# Side-chain changes in a minibinder against a Flavobacterium DUF4168 protein

The binder covers a broad, mostly helical surface of a DUF4168 domain-containing protein from Flavobacterium, where hydrophobic patches lie among charged and polar side chains. It is 68 residues long and meets this surface with two helices and their connecting loop. Nothing here was measured experimentally; all structures and binding effects are computational predictions.

Target sequence: MLKKLHYTLLLIVILCSTVLHAQEKSTISSPISSDEITTFMNIYEYKLNHSFDIATSLLNAAQQTTISEERMATILTAQFNGDDMQLTTTEKEEFEKIKAIMEKDRMINQVALDSFITKNKMKLSRYEEIENYFHNNDSFQNKVAQLYNQKTN

Starting binder sequence: MDFFDYLIEEAIEQLKELKRMERFIEKLGGGKGKDKWEKYLRSRFEKLEEFVDPFHEAYKSYKKEERQ

In silico complex, binder last:
Amino acid sequence: MLKKLHYTLLLIVILCSTVLHAQEKSTISSPISSDEITTFMNIYEYKLNHSFDIATSLLNAAQQTTISEERMATILTAQFNGDDMQLTTTEKEEFEKIKAIMEKDRMINQVALDSFITKNKMKLSRYEEIENYFHNNDSFQNKVAQLYNQKTN
Amino acid sequence: MDFFDYLIEEAIEQLKELKRMERFIEKLGGGKGKDKWEKYLRSRFEKLEEFVDPFHEAYKSYKKEERQ
Repeated sequence: MLKKLHYTLLLIVILCSTVLHAQEKSTISSPISSDEITTFMNIYEYKLNHSFDIATSLLNAAQQTTISEERMATILTAQFNGDDMQLTTTEKEEFEKIKAIMEKDRMINQVALDSFITKNKMKLSRYEEIENYFHNNDSFQNKVAQLYNQKTN
Repeated sequence: MDFFDYLIEEAIEQLKELKRMERFIEKLGGGKGKDKWEKYLRSRFEKLEEFVDPFHEAYKSYKKEERQ
């Protein structure tokens, strides 16, 4: 049992080295085709129009607790102002429940995005690679903008 | 506190994404897609603003009083 833990730690070190080596390359692993750019833009538009809605998630999660909307607004305002907040033990537990529900809502949102990516016949890893390249490559952003403008809607 | 940090970190990540959208909209320039993407940005900003507005209004009131 303890021997498996040491072996697992060694595997983690090896995997971290491999991931670190790959992360040092901010280049694309293979050229991005025009069809891939079109697919990327469809997915990127979907992602930006189906973002995780913090306000709605918080309010819905709070409704599953004993914390009223009024009390929630008071607590959040006090937190922003840096006021010492007197939370009951029950309220602290309810906030952990709210956080867990919101993390689940974010996961559901991510699963929907992942499904949309694969429905558009792009591997998740390829989408992530193209998106990272897009965010970090000005020339590619220009190419995507040019192509998008040519293909109305 | 841990919960508050969670909310703030999520809001910060969404603001970073909105900034990336703004940079892309600049590259669309006078192209056909610019108006469409500006609508997307405005819609996203309004939803995020709905979340952070209570904090922002309280902060502005606090800063005003502190300056006295």

Each variant is made from, and compared with, the current lead, initially the starting binder.

## 1. E10K, F24H, F55W and Y59F

The predicted effect of E10K, F24H, F55W and Y59F on binding is a large reduction. The binder's Glu10 forms a salt bridge with target Arg106, whereas Lys10 puts a like charge beside it. Binder Phe24 lies against target Met41, Phe134, Val144 and Ala145, of which histidine keeps only Phe134. The binder also shifts. Repulsion and lost packing plausibly both contribute.

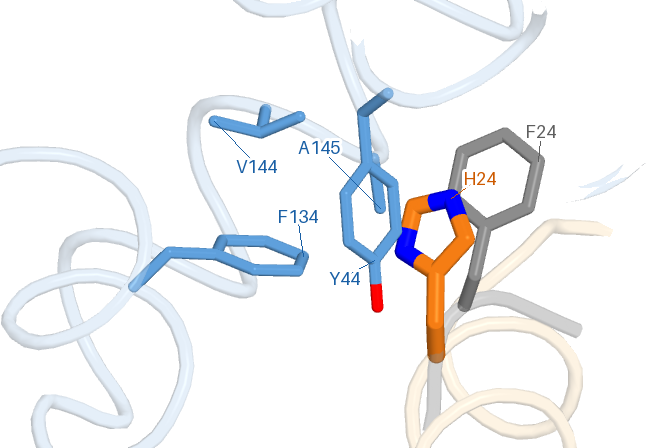
F24H near target Phe134, Val144 and Ala145, with the earlier binder overlaid on the new pose (old side chain gray, new orange, target blue). Each close-up shows one of several predicted models, with close polar atoms joined by dashes; the text counts only contacts that most of the models share.

## 2. R20F, R23I, K36M and K47Y

Together, R20F, R23I, K36M and K47Y appear to impair predicted binding severely. The variant cannot be placed reliably, so its contacts are unknown. In the current lead, Lys36 and Lys47 pair with target Glu45 and Asp53, and Arg20 rests on target His135. Uncharged replacements cannot form those salt bridges, which may explain part of the loss.

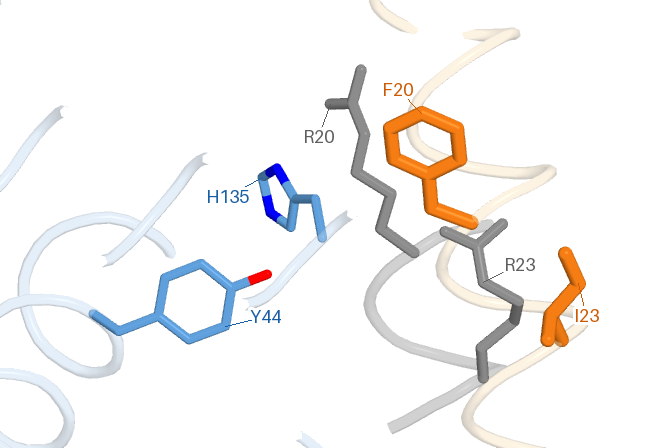
R20F and R23I, overlaid on the earlier pose, near target Tyr44 and His135.

## 3. Y59I

It would seem that Y59I leaves computed affinity about where it was. Neither tyrosine nor isoleucine at this second-helix position makes a lasting target contact, consistent with the neutral result. The change is not kept.

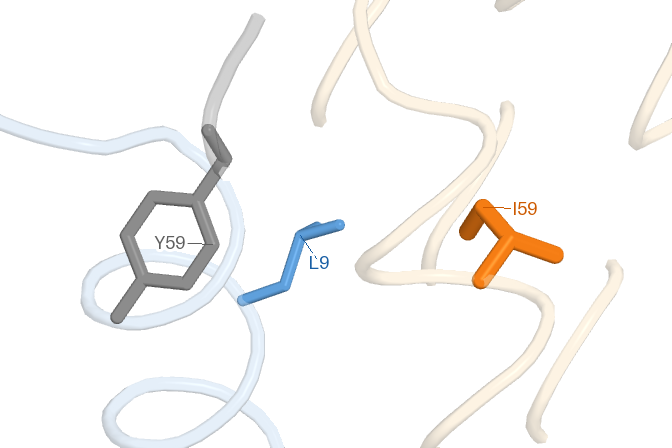
Y59I near target Leu9, with the earlier binder overlaid on the new pose.

## 4. G29K

The G29K variant is predicted to bind more strongly. Gly29, in the binder's loop, has no persistent contact, while Lys29 lies against target Asn149 and hydrogen-bonds to it through the backbone, replacing a bond from binder Leu28. Elsewhere, binder Glu17 gains a salt bridge to target Lys47. The benefit may come from a better-seated loop, since the new lysine forms no salt bridge itself. This variant becomes the current lead.

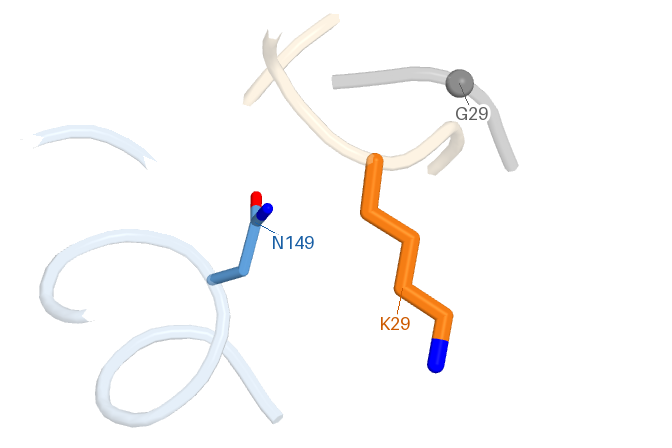
G29K beside target Asn149.

## 5. Y6N, F24N, L41V and F51W

Judged against the current lead, the modelled effect of Y6N, F24N, L41V and F51W is a large loss of binding. The binder's Asn6 gives up tyrosine's packing against target Lys99, Met102 and Glu103. Its Asn24 hydrogen-bonds to target Tyr44 but leaves most of the hydrophobic patch, and its Trp51 sits away from target Ile54, Ala55 and Leu58 in a shifted complex. Reduced nonpolar burial is a likely cause.

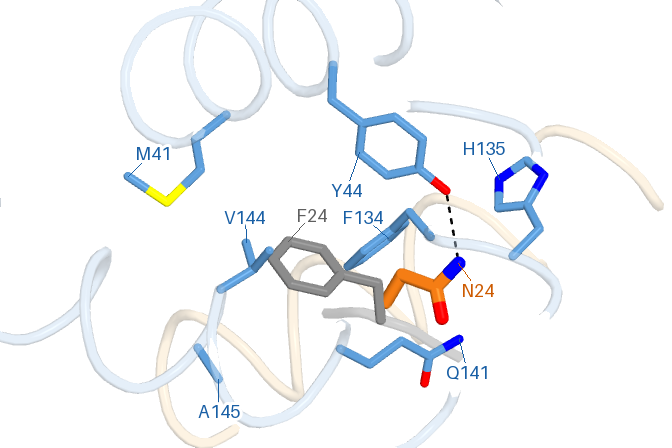
F24N among target Met41, Tyr44, Phe134, Val144 and Ala145.

## 6. L7Q, I12V, R44Y and F51R

The combination of L7Q, I12V, R44Y and F51R appears to weaken computed binding greatly. No dependable bound arrangement emerges. The binder's Leu7 and Phe51 previously faced hydrophobic target residues, including Met102 and Ile54 respectively, where polar replacements would be costly to bury. Binder Arg44's hydrogen bonds to target Ser51 and the Leu48 backbone may also be missed.

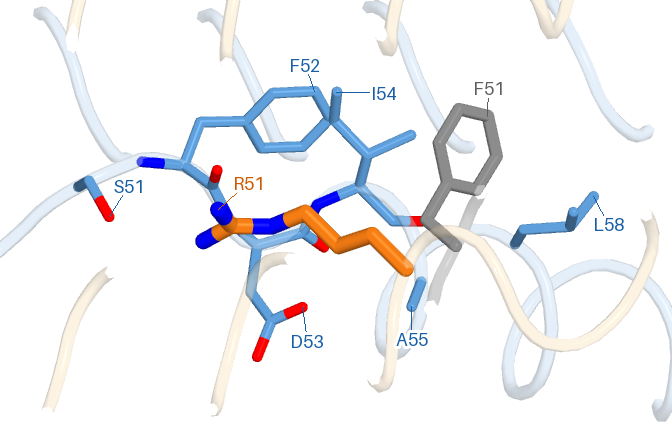
F51R, overlaid on the earlier pose, near target Ile54, Ala55 and Leu58.

## 7. I12L, K27P, L48A and A58K

It would seem that I12L, K27P, L48A and A58K leave predicted affinity far lower. Binder Lys27 forms a salt bridge with target Asp138 and a hydrogen bond with Asn142, whereas proline only touches target Ala145, and the binder moves. Lacking a backbone amide hydrogen, proline may also distort the end of the first helix, although its effect is not isolated.

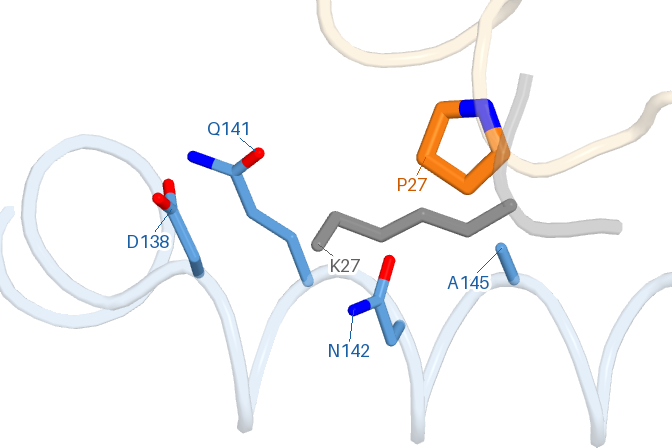
K27P near target Asp138, Gln141, Asn142 and Ala145.

## 8. F3Y, E17P, L28V and R44Y

The variant carrying F3Y, E17P, L28V and R44Y is expected to bind much less strongly. Its position on the target is uncertain, so only the old contacts offer clues. F3Y adds a hydroxyl to a ring nestled among target Leu58, Phe95 and Ile98. E17P removes the partner of target Lys47 and puts proline inside a helix, while R44Y again removes a hydrogen-bonding arginine.

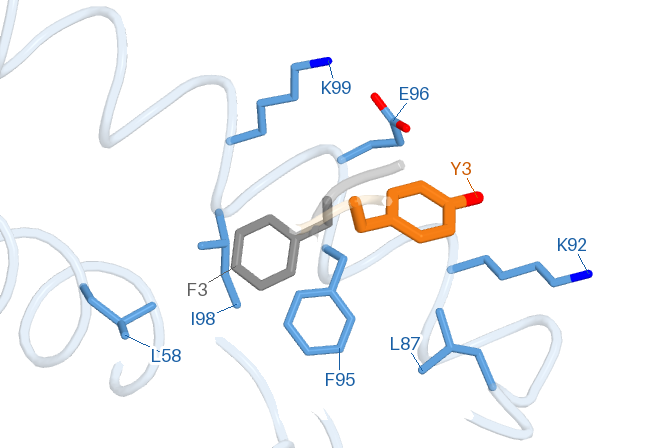
F3Y among target Leu58, Phe95, Ile98 and Lys99.

## 9. I12L, Q14H, R20N and F55Y

The computed effect of I12L, Q14H, R20N and F55Y on binding is a reduction. The binder's His14 stays against target Ile54 but lacks glutamine's hydrogen bond to the target Phe52 backbone. As the binder shifts, its Arg44 also loses the bond to target Leu48. These losses may outweigh the new packing of binder Tyr55 against target Leu76 and Phe80.

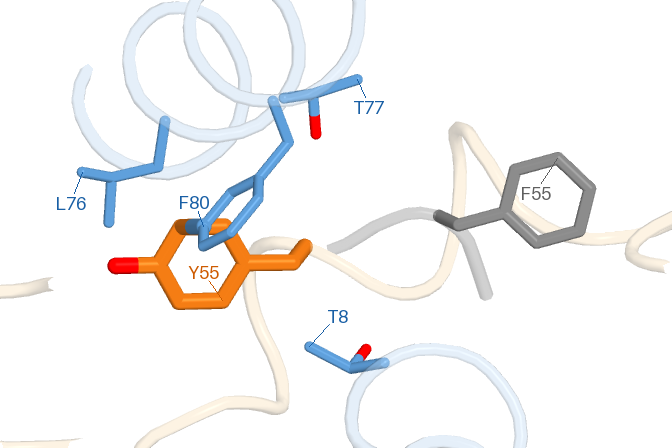
F55Y near target Leu76 and Phe80, with the earlier binder overlaid on the new pose.

## 10. K16L, E17T, M21V and R23N

Combining K16L, E17T, M21V and R23N appears to impair modelled binding. Binder Val21 preserves methionine's contacts with target Tyr44 and Leu48, but binder Thr17 cannot keep the salt bridge to target Lys47. The binder's Lys29 also lets go of target Asn149, so the cost may be partly indirect.

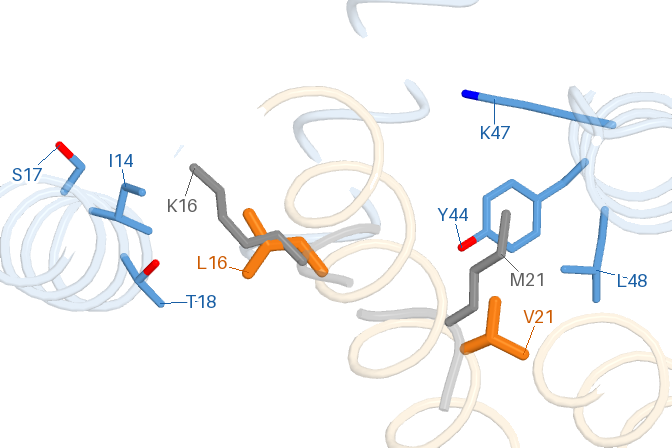
M21V and K16L with target Ile14, Tyr44, Lys47 and Leu48.

## 11. A58M

It would seem that A58M leaves predicted affinity essentially unchanged. Alanine touches target Thr77, while the longer methionine reaches target Glu69 instead, apparently an even trade. The current lead still carries only G29K.

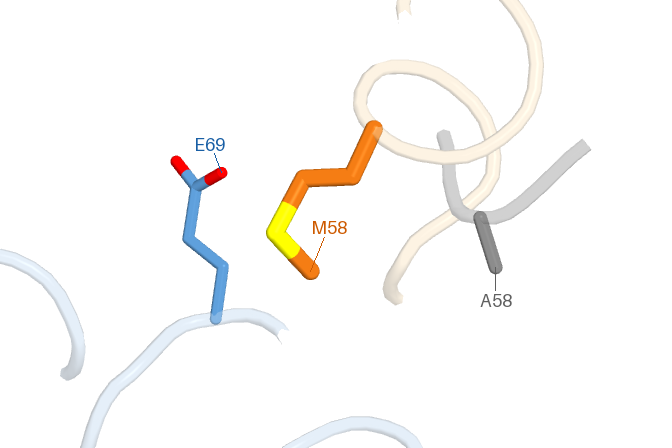
A58M near target Glu69, with the earlier binder overlaid on the new pose.

## 12. F3M, I12V, W37Y and P54A

The F3M, I12V, W37Y and P54A variant, as modelled, probably binds less strongly. Binder Trp37 spans target Met41, Tyr44, Glu45, Leu48 and Tyr148, hydrogen-bonding to the last; the smaller tyrosine retains only packing with Leu48 and Tyr148. Binder Met3 gains target Leu76 but loses Leu58 and Met102. Both sites are plausibly less well filled.

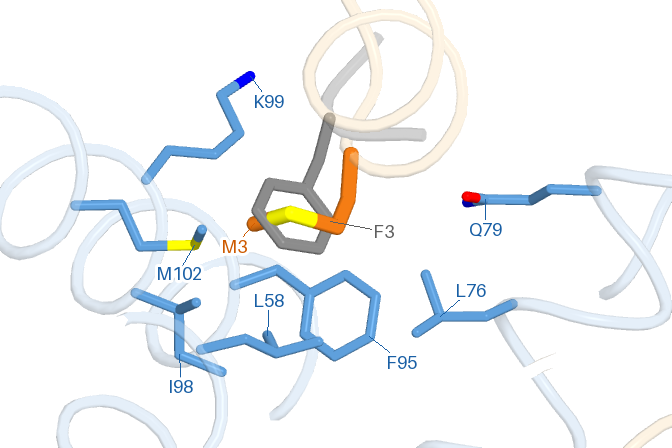
F3M among target Leu58, Leu76, Phe95 and Met102.

## 13. F24L, K27F, Y40I and V52I

The predicted effect of F24L, K27F, Y40I and V52I is a steep fall in binding. The binder's Leu24 touches target Tyr44 and Phe134 but misses Met41, Val144 and Ala145, suggesting that hydrophobicity alone is insufficient here. Its Phe27 remains against target Asp138 and Asn142 without lysine's polar bonds, and the binder settles differently.

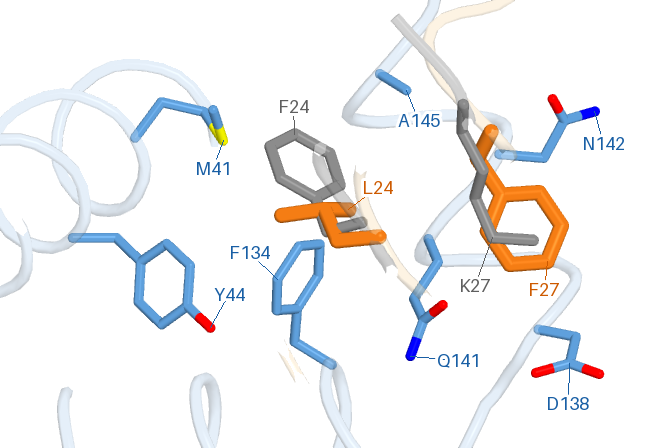
K27F and F24L near target Tyr44, Phe134, Asp138 and Asn142.

## 14. F4I, E10L, F51I and F55L

Together, F4I, E10L, F51I and F55L appear to improve predicted binding. Binder Ile4 gives up phenylalanine's contacts with target Ile75, Leu76 and Phe95, but gains Phe80 and a backbone hydrogen bond to Gln79. The binder's Phe3 and Leu7 now reach target Leu76. Its Leu10 and Ile51 both stay against target Ile54, although the salt bridge to target Arg106 is gone. The aliphatic side chains may fit better as a group, and all four changes enter the current lead.

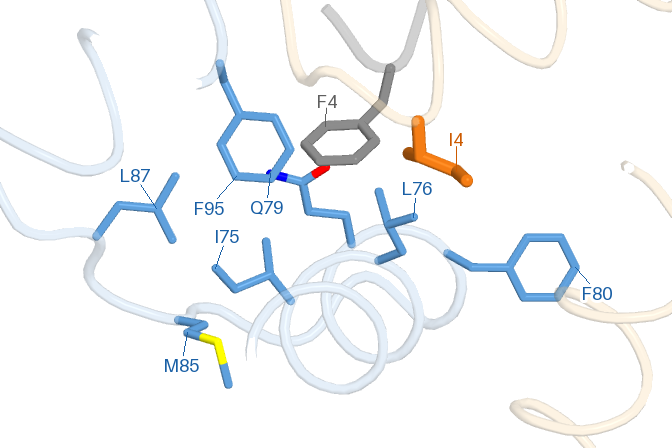
F4I near target Leu76, Gln79, Phe80 and Phe95.

## 15. Y59I

It would seem that Y59I, made in this current lead, leaves computed affinity lower. Again, neither side chain holds a target contact. This time, however, the binder shifts, losing its Ile4 hydrogen bond to target Gln79 and its Glu17 salt bridge to target Lys47. Local contacts do not explain the shift, but the contrast with variant 3 suggests that the effect depends on the surrounding sequence.

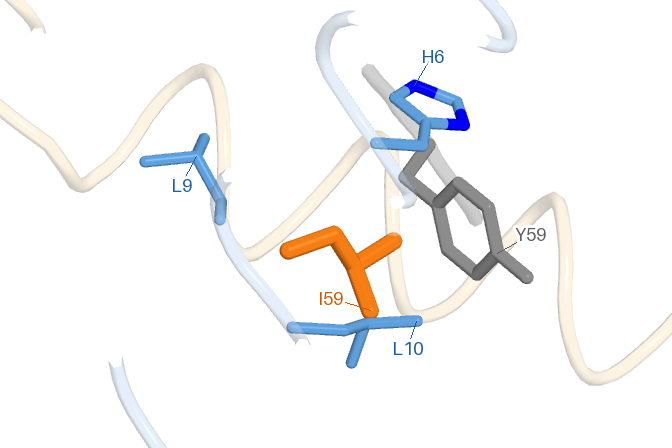
Y59I near target His6, Leu9 and Leu10, with the earlier binder overlaid on the new pose.

## 16. R20H, R23E, Y40A and P54I

The R20H, R23E, Y40A and P54I variant is predicted to bind more strongly. Binder Ala40 loses target Asn49 but keeps Leu48, against which binder Leu41 now also rests. Binder His20 stays on target His135, while binder Glu23 loses arginine's hydrogen bond to that residue. The binder's Ile54 only grazes the target, though replacing proline may steady the second helix. The contacts single out no cause, and all four changes are kept.

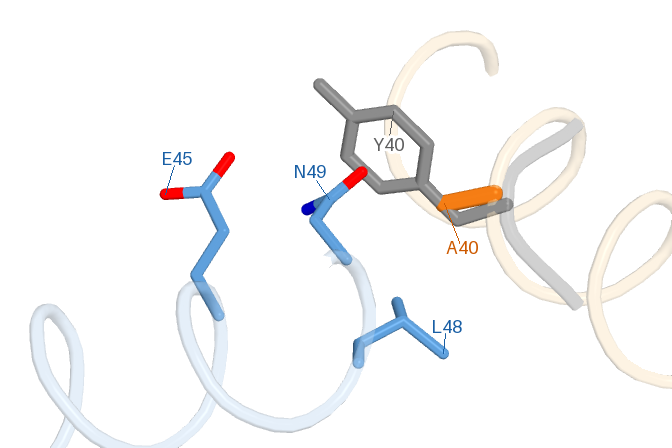
Y40A near target Glu45, Leu48 and Asn49.

## The final design

Variant 16 is the best overall and is predicted to bind far better than the starting binder. It carries F4I, E10L, R20H, R23E, G29K, Y40A, F51I, P54I and F55L.

Final binder sequence: MDFIDYLIELAIEQLKELKHMEEFIEKLKGGKGKDKWEKALRSRFEKLEEIVDILHEAYKSYKKEERQ

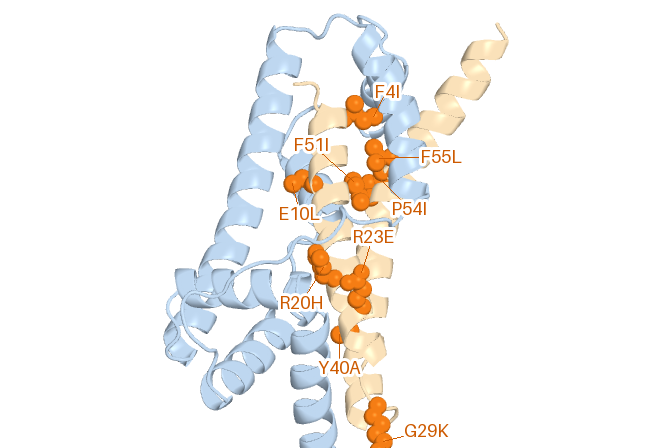
The final complex, with the target pale blue, the binder pale orange and side chains that differ from the start as orange spheres.

## What the target wants from a binder

The predictions favor aromatic anchors on the binder: Phe3 against target Phe95 and Met102, Tyr6 against target Lys99 and Glu103, Phe24 against target Phe134 and Val144, and Trp37 against target Tyr44 and Tyr148. Aliphatic side chains suit binder positions 4, 10 and 51, and alanine suffices at 40.

They also favor keeping the polar links from binder Gln14, Glu17, Lys27, Lys36 and Arg44 to the target's Phe52 backbone, Lys47, Asp138, Glu45 and Ser51, respectively. Binder Lys29, beside target Asn149, is the only individually isolated gain; the other preferences are inferred from grouped changes. The predictions disfavor smaller or more polar anchors, positive charge beside target Arg106 or in the patch around target Ile54, and new prolines in the binder's first helix.